Scientist: The target is a bacterial mycobilin-producing heme oxygenase.

Target sequence: MIVVHTRLPIKEEFQEQFLKHLQKRSHDELSAMEGFEGISILKPLTVPHMLPNNTFVIETKWKDLESFLGYTRSEAFKKSHENLPPQEWFAGAASVEVFEA

Starting binder sequence: SLSRYLLLFGSEEAKRLIRLLIRAVRRGDQRAADYVLLALYVFVMKQNNEKYWKVFFKVQDYVQNIFAARARGGGDDDDDDDDDDDDDDDQ

Computed backbone of the complex, before any changes:
């Protein structure tokens, strides 16, 4: 199983708007992709005495790497990038991490 | 041709990735091309720029069409080798 983390640092003042933006998005097309196994939206939580956390994580799960690569070539993937959040909401650069589970 | 995309991302990192992509396409290595496209995707995501997203998807479509055509035709003459590229890798 392949797990992909898309890490999105969001300024505190925009985090509620960003969460609503993510929740408005339909996952129907993603759920229909070959080898798709799940999605979770992880909202940042700052725990006392730890470093501040401003980073949302969109976690997607795939049968294998080929399934994820197939998604990156799909119309569903292109569509997911049509309504980007305002650039001013971001507290830093996005990143992507890929794991085997 | 893929060489037209060398300067559209405004970065030496992106230029290096496009050159790797050209080489992968030239040798028919679809797996290598997929990995380079993923790296380019991550680069474009970090830029968070709508113009670069549009360019990225054009590059991806172009590469997909090359490999799809090779799979259908089995033709050796469908070698989309972008010879207009400044292929000087000892620089």
């Amino acid at each position: 199983m392949i797990v992909v983390h898309t890490r999105l640092p969001i300024k505190e003042e925009f985090q509620e708007q960003f969460l609503k933006h993510l929740q408005k998005r339909s996952h129907d097309e993603l759920s229909a992709m070959e080898g798709f196994e799940g999605i979770s939206i992880l909202k940042p939580l700052t725990v006392p005495h730890m470093l501040p956390n401003n980073t949302f994580v969109i976690e997607t799960k795939w049968k294998d790497l080929e399934s994820f690569l197939g998604y990156t070539r799909s119309e569903a993937f292109k569509k997911s990038h049509e309504n980007l959040p305002p650039q001013e909401w971001f507290a830093g650069a996005a990143s992507v991490e890929v794991f085997e589970a | 041709s893929l060489s037209r995309y060398l300067l559209l991302f405004g970065s030496e990192e992106a230029k290096r990735l496009i050159r790797l992509l050209i080489r992968a396409v030239r040798r028919g290595d679809q797996r290598a091309a997929d990995y380079v496209l993923l790296a380019l995707y991550v680069f474009v995501m970090k830029q968070n720029n709508e113009k670069y997203w549009k360019v990225f998807f054009k590059v991806q479509d172009y590469v997909q069409n090359i490999f799809a055509a090779r799979a259908r035709g089995g033709g050796d003459d469908d070698d989309d080798d972008d010879d207009d590229d400044d292929d000087d890798d000892d620089q």

All structures and binding effects discussed here are computed predictions rather than measurements.

What does Asp34→Glu/Tyr35→Trp/Asn48→Leu do to the binder?

Colleague: Predicted binding is reduced. On binder helix 3, Glu34 keeps the salt bridge to target Arg73 but loses aspartate's contact with target Leu69. Trp35 still rests against target Leu65 and Leu69, and Leu48, in the following loop, still meets target Gln87 and Phe90. No single substitution can be blamed.

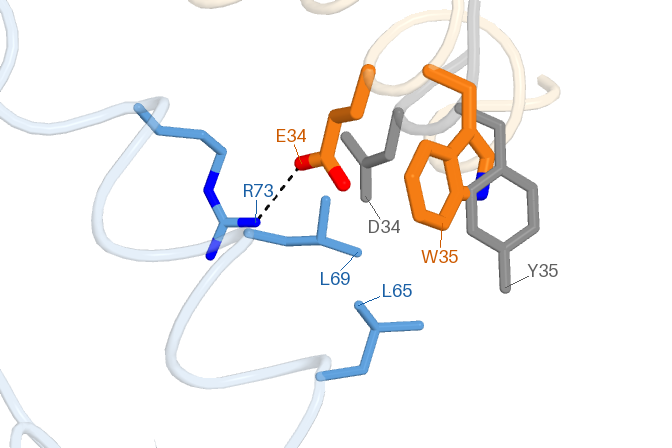
Asp34→Glu/Tyr35→Trp beside target Leu65, Leu69 and Arg73, with old side chains gray, new ones orange and target residues blue. Throughout, dashed lines are the polar contacts of just the one model drawn; the discussion ignores those that don't recur across predictions.

Scientist: What about Tyr41→Phe/Val42→Ile/Asn48→Ile?

Colleague: This mutant also reduces predicted binding. Without tyrosine's hydroxyl, Phe41 on binder helix 3 cannot hydrogen-bond to target His81, though its ring stays against that residue and Phe77. Ile42 keeps valine's contact with target Val96, and Ile48 adds one with target Ala93. Binder Met45 also loses target Thr6, so the cost may have several sources.

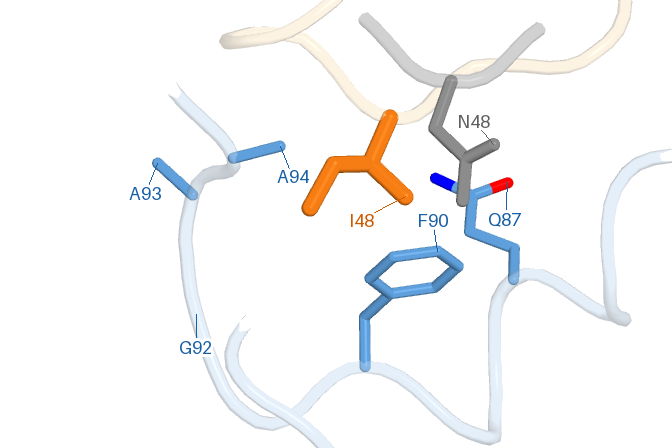
Asn48→Ile with target Gln87, Phe90, Gly92, Ala93 and Ala94.

Scientist: How does Phe56→Met/Phe57→Val/Asp61→Pro, on helix 4, fare?

Colleague: Predicted binding is greatly reduced. Binder Phe56 only grazes the target, but Phe57 lies against target Phe77, Lys78 and His81, and the smaller valine reaches only Lys78. Pro61 removes the salt bridge to that same lysine. Proline also lacks the backbone NH that a helix uses for hydrogen bonding, so it may distort helix 4.

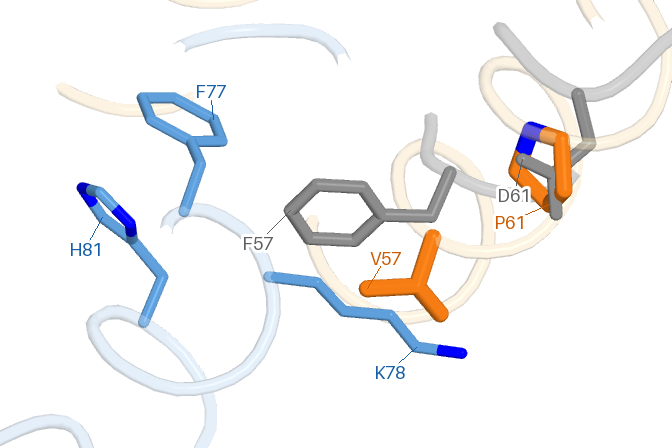
Phe57→Val/Asp61→Pro beside target Phe77, Lys78 and His81.

Scientist: And Val42→Phe/Tyr52→Asp/Gln60→Asn?

Colleague: Predicted binding is essentially unchanged. Binder Phe42 touches target Val96, as valine does. On helix 4, position 52 has no lasting contact either way, and Asn60, an amide one carbon shorter than glutamine, preserves the hydrogen bond to the backbone of target Thr72. The starting design remains the running best.

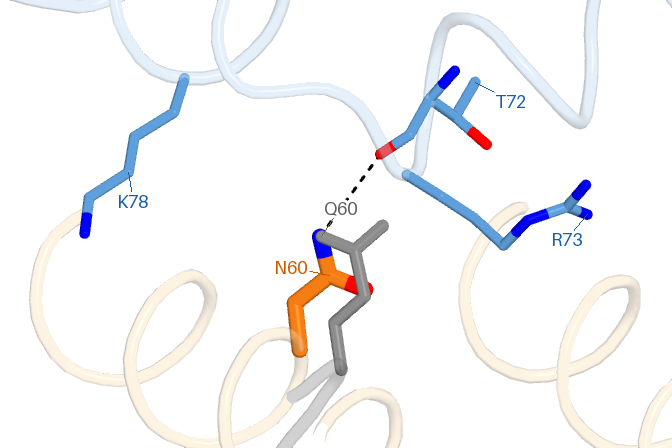
Gln60→Asn with target Thr72, Arg73 and Lys78.

Scientist: What happens with Trp53→His/Gln64→Glu, both on helix 4?

Colleague: It leaves predicted binding about the same. Binder Trp53 touches target His81 and Leu84, while histidine keeps only Leu84. Glu64 gives up glutamine's hydrogen bond to the backbone of target Arg73 and merely brushes that residue. Neither original side chain appears essential.

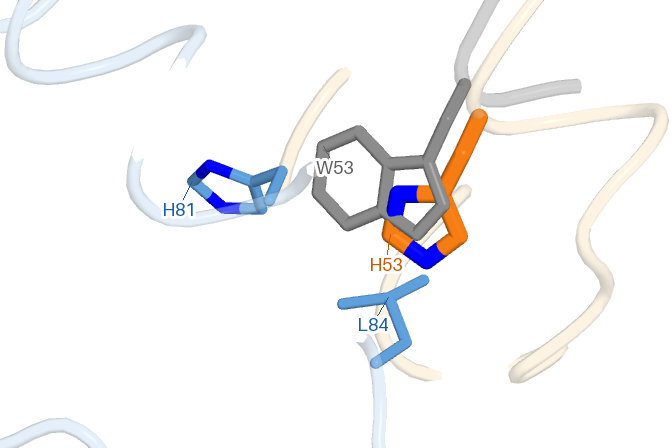
Trp53→His beside target His81 and Leu84.

Scientist: What about Met45→Tyr/Trp53→Thr/Gln64→Glu?

Colleague: Again, predicted binding is roughly unchanged. Position 45 on binder helix 3 faces the target's strands, where tyrosine retains Thr6, Ala94 and Val96 while trading Ser95 for Leu8. Thr53 keeps target His81 but loses Leu84, and here Glu64 forms a salt bridge with target Arg73. Gains and losses may cancel, and nothing is carried forward.

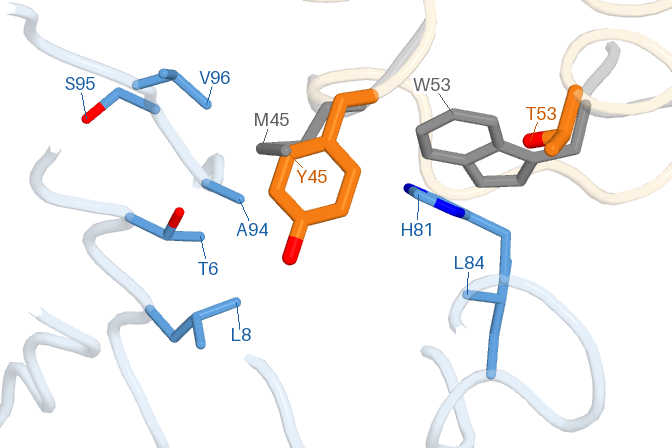
Met45→Tyr/Trp53→Thr with target Thr6, Leu8, His81, Leu84, Ala94 and Val96.

Scientist: What does Glu13→Arg/Lys15→Arg/Tyr62→Lys do?

Colleague: Predicted binding is improved, and this mutant becomes the running best. The contacts don't explain it: binder positions 13 and 15 on helix 2 and 62 on helix 4 have no persistent contact with the target before or after. The binder becomes more positively charged, which might affect long-range attraction or its own fold, but that is conjecture.

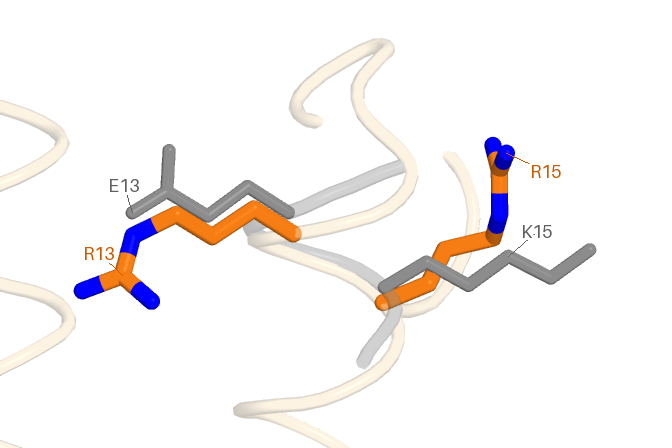
Glu13→Arg/Lys15→Arg, with no target residue near enough to be drawn.

Scientist: On that background, how does Asp34→Ser/Tyr41→Lys/Phe57→Thr fare?

Colleague: Predicted binding is sharply reduced, and the binder can no longer be placed reliably, so the new contacts are unknown. The mutant removes the acid that pairs with target Arg73, along with both rings that lie against target Phe77 and His81. A flexible, charged lysine and a small threonine are probably poor replacements for those broad aromatic surfaces.

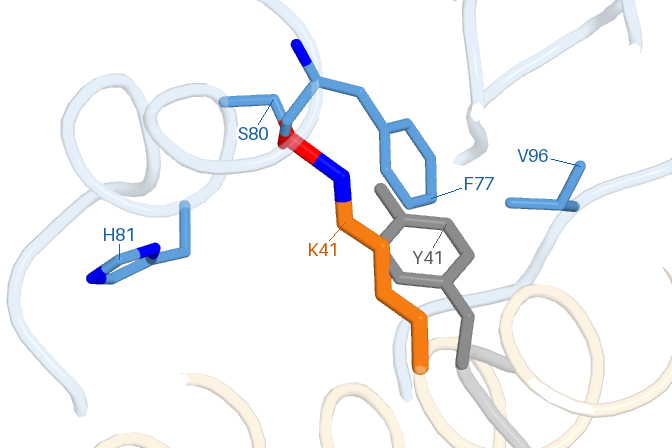
Tyr41→Lys with target Phe77, Ser80, His81 and Val96.

Scientist: And Arg31→Glu/Lys46→Tyr, at opposite ends of helix 3?

Colleague: That greatly reduces predicted binding too. Binder Arg31 forms a salt bridge with target Glu66, whereas glutamate carries the same charge as that partner and makes no stable contact. Tyr46 keeps lysine's contact with target Ala93 and adds Gly92. The charge reversal seems the likelier cause, although it isn't tested alone.

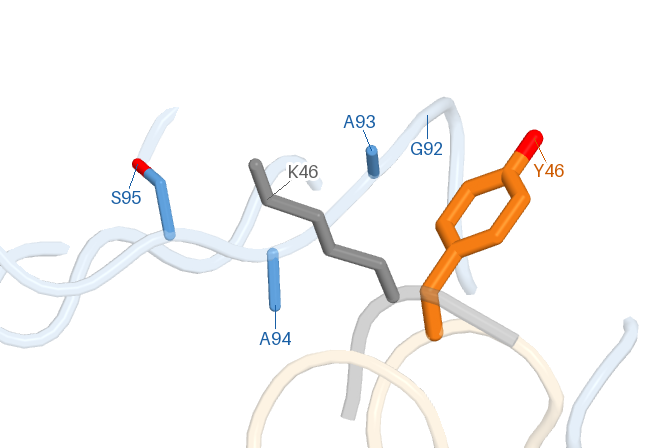
Lys46→Tyr beside target Gly92, Ala93, Ala94 and Ser95.

Scientist: What comes of Trp53→Met/Gln64→Asn?

Colleague: This pair improves predicted binding, and both substitutions join the running best. Binder Met53 keeps target His81 but loses Leu84 in this model, while Asn64 preserves the hydrogen bond to the backbone of target Arg73. Elsewhere, binder Gln30 now touches target Arg73, and binder Met45 trades target Thr6 for Ser95. The smaller side chains may let the helices settle differently, but the contacts offer no clear explanation.

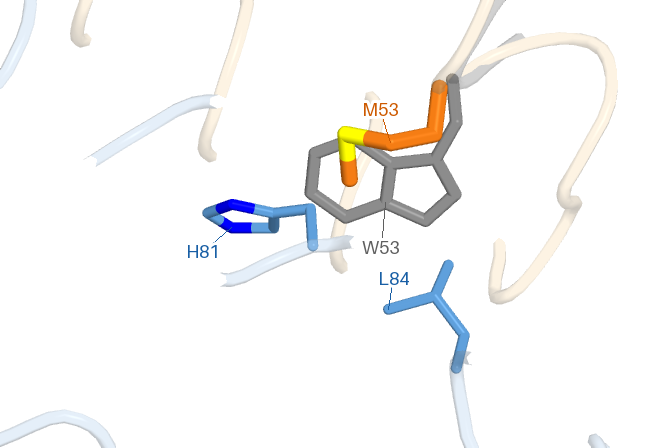
Trp53→Met beside target His81 and Leu84.

Scientist: What about Arg31→Ala/Leu38→Asn/Val42→Ile?

Colleague: Predicted binding is reduced. Binder Ala31 cannot form the salt bridge to target Glu66. In the middle of helix 3, polar Asn38 loses leucine's hydrophobic contact with target Phe68, while Ile42 stays on target Val96. Binder Asp34 and Tyr35 also lose target Leu69 and Leu65, respectively. New hydrogen bonds from binder Gln47 and Asn48 apparently don't compensate.

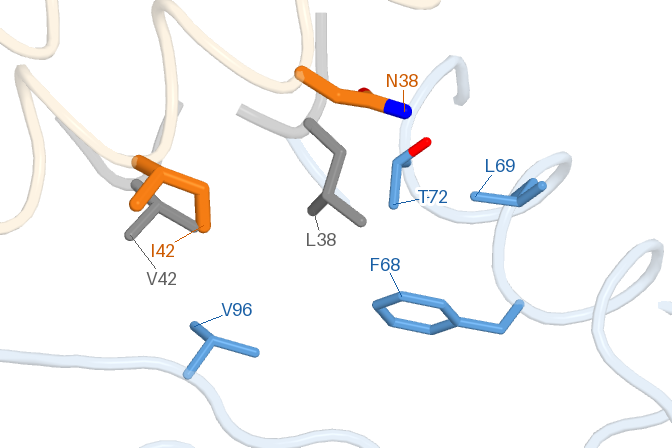
Leu38→Asn/Val42→Ile with target Phe68, Leu69, Thr72 and Val96.

Scientist: How does Leu38→Ser/Tyr41→His compare?

Colleague: Predicted binding is strongly reduced, with no trustworthy bound arrangement to inspect. In the running best, Leu38 meets target Phe68, and Tyr41, one helical turn away, meets target Phe77 and His81. Making both smaller and more polar plausibly weakens the hydrophobic center of the interface.

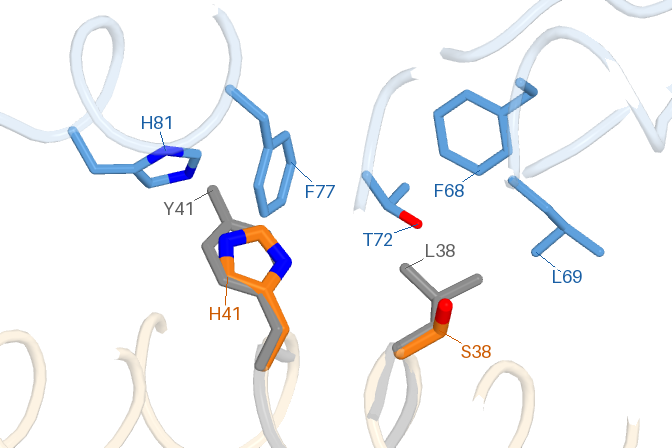
Leu38→Ser/Tyr41→His with target Phe68, Leu69, Thr72, Phe77 and His81.

Scientist: And Tyr41→Phe/Met53→Phe/Asp61→Gly?

Colleague: Predicted binding is about unchanged, so the running best stands. Binder Phe41 stays against target Phe77 and His81 without the hydrogen bond, and Gly61 drops the salt bridge to target Lys78. Phe53 reaches target Leu84 as well as His81, which may offset those losses. This suggests that the ring at 41 matters more than its hydroxyl, and that Asp61 can be spared in this setting.

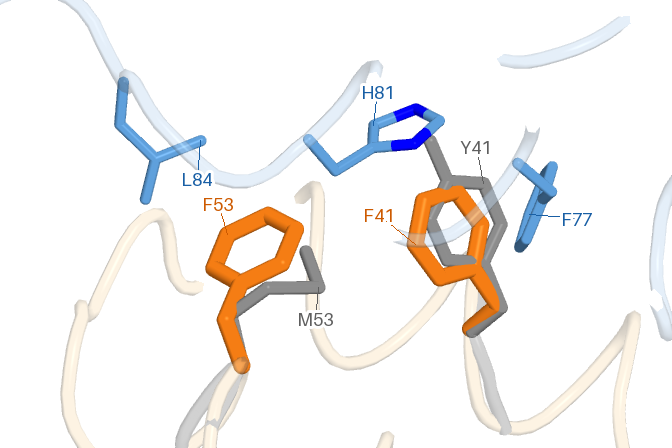
Tyr41→Phe/Met53→Phe beside target Phe77, His81 and Leu84.

Scientist: What does Val42→Arg/Gln60→Asn/Ala69→Val do?

Colleague: Predicted binding is improved, and all three enter the running best. Binder Arg42 still lies against target Val96 and adds a hydrogen bond to its backbone, as a long hydrocarbon stem with a polar tip allows. Asn60 keeps the bond to target Thr72, and Val69 on helix 4 has no regular target contact. Binder Tyr41 now reaches target Val96, while binder Asn48 hydrogen-bonds to the target backbone at Gly92 and Ala94. Arg42 is a plausible contributor, but no mutant isolates it.

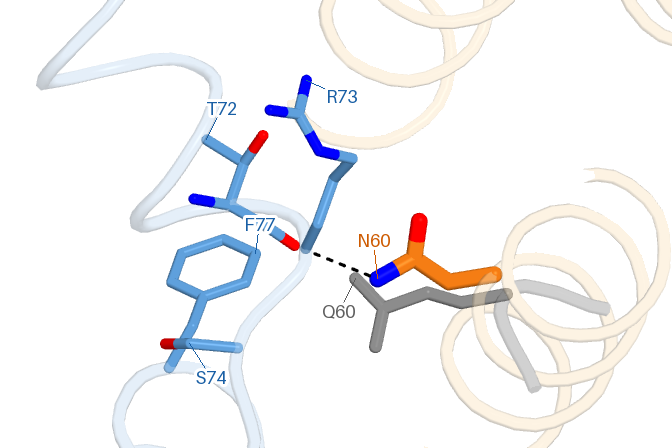
Gln60→Asn with target Thr72, Arg73, Ser74 and Phe77.

Scientist: What happens with Asp34→Lys/Glu50→Ile/Asp61→Leu?

Colleague: There is a large reduction in predicted binding. Binder Lys34 finds a salt bridge with target Glu66, but puts a positive charge beside target Arg73, aspartate's former partner. Leu61 loses the bridge to target Lys78, while Ile50 on helix 4 gains firmer contact with target Leu84. Since losing Asp61 is tolerated in another mutant, the reversal at 34 is the stronger suspect.

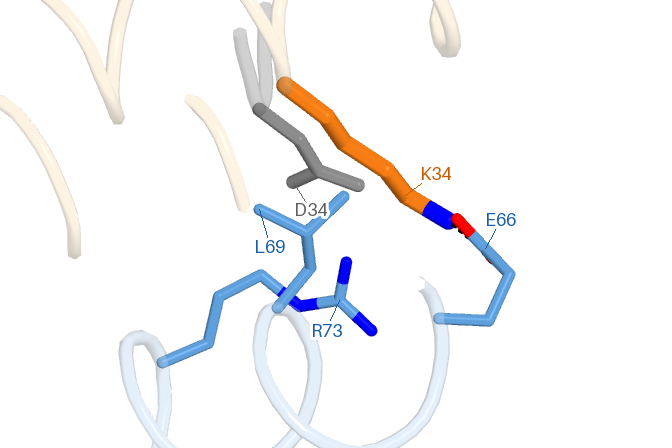
Asp34→Lys beside target Glu66, Leu69 and Arg73.

Scientist: What about Tyr35→Ala/Asn48→Tyr/Asn64→Tyr?

Colleague: This mutant reduces predicted binding. Binder Ala35 is too short to keep tyrosine's contacts with target Leu65 and Leu69. Tyr48 reaches target Leu84 and bonds to the backbone of Pro85, but gives up hydrogen bonds to Gln87, Gly92 and Ala94. Tyr64 still touches target Arg73 without bonding to its backbone. The new rings seem not to repay what is lost.

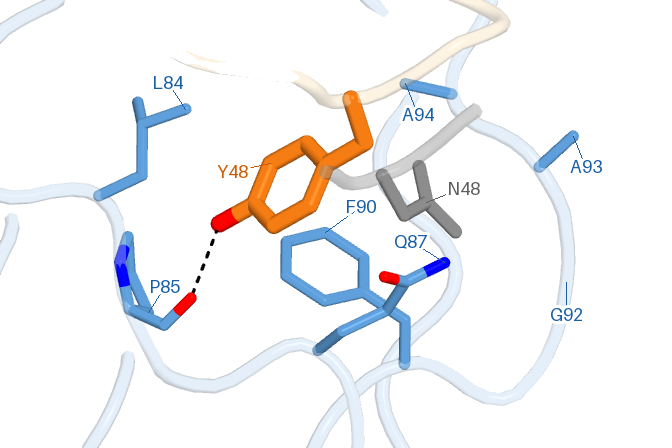
Asn48→Tyr with target Leu84, Pro85, Gln87, Phe90, Gly92 and Ala94.

Scientist: How does Met45→Trp/Asn48→His/Phe57→Met fare?

Colleague: Predicted binding is reduced here as well. Binder Trp45 keeps target Ala94 and Val96 and spreads onto Thr6, Leu8, Leu84 and Phe90. However, His48 loses the hydrogen bonds to target Gln87 and Ala94, and Met57 loses contact with target Lys78. Either those losses outweigh the added surface, or tryptophan may be too bulky for the site.

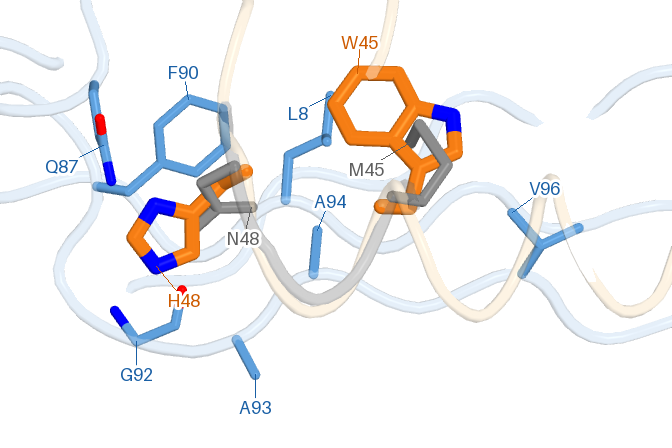
Met45→Trp/Asn48→His with target Leu8, Gln87, Phe90, Gly92, Ala94 and Val96.

Scientist: And Leu38→Thr/Met45→Val/Lys46→Leu?

Colleague: Predicted binding is greatly reduced. Binder Thr38 only skims target Phe68, where leucine sits firmly. Val45 keeps target Ala94 and Val96, and both it and Leu46 touch target Ser95. Meanwhile, binder Asn48 loses target Phe90 and its bonds to Gly92 and Ala94. Threonine and valine branch close to the backbone and suit helices less well, which may compound these losses.

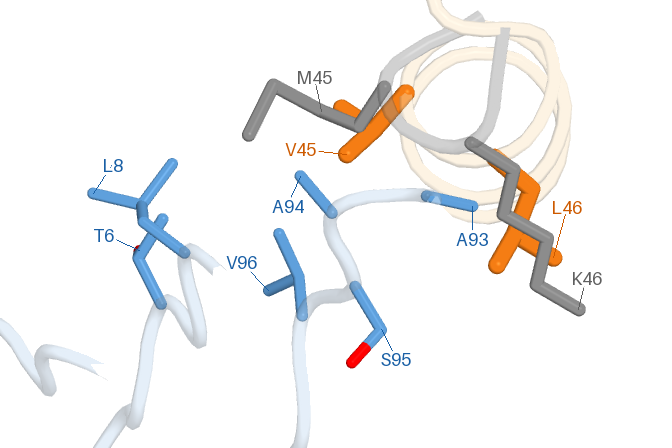
Met45→Val/Lys46→Leu with target Thr6, Leu8, Ala93, Ala94, Ser95 and Val96.

Scientist: Which design is best overall?

Colleague: The one combining Glu13→Arg/Lys15→Arg/Tyr62→Lys, Trp53→Met/Gln64→Asn and Val42→Arg/Gln60→Asn/Ala69→Val. Its predicted binding is greatly improved over the start, and its interface is modelled with confidence.

Final binder sequence: SLSRYLLLFGSERARRLIRLLIRAVRRGDQRAADYVLLALYRFVMKQNNEKYMKVFFKVNDKVNNIFAVRARGGGDDDDDDDDDDDDDDDQ

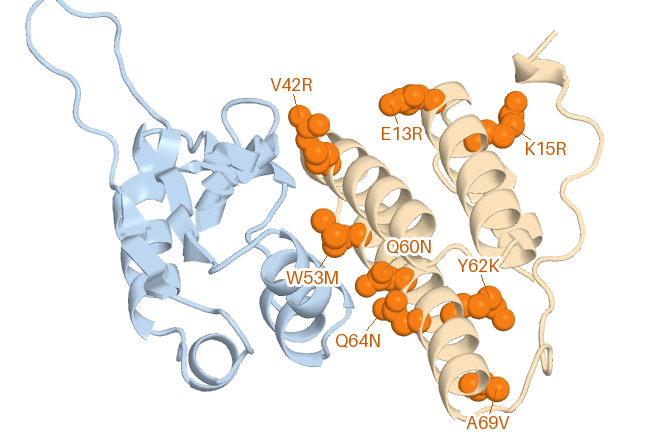
The whole final complex, with the target pale blue, the binder pale orange and side chains that differ from the start as orange spheres.

Scientist: So what does this target want from a binder?

Colleague: The substitutions come in groups, so individual roles are inferred. The predictions favor a hydrophobic center: leucine at binder position 38 against target Phe68, and aromatic rings at 41 and 57 against target Phe77 and His81. On either side, binder Tyr35 covers target Leu65 and Leu69, and binder Met45 covers target Ala94 and Val96.

Around that center they favor complementary charges, with binder Arg31 facing target Glu66, Asp34 facing target Arg73 and, less critically, Asp61 facing target Lys78. The best design also hydrogen-bonds to the target backbone through Arg42, Asn48, Asn60 and Asn64. Binder positions 42, 53 and 64 accept varied side chains, whereas every mutant replacing Asn48 has reduced predicted binding.

The predictions argue against reversing the charge at binder position 31 or 34, putting small polar residues at 38, giving up the large hydrophobic rings at 41 or 57, and placing proline within helix 4.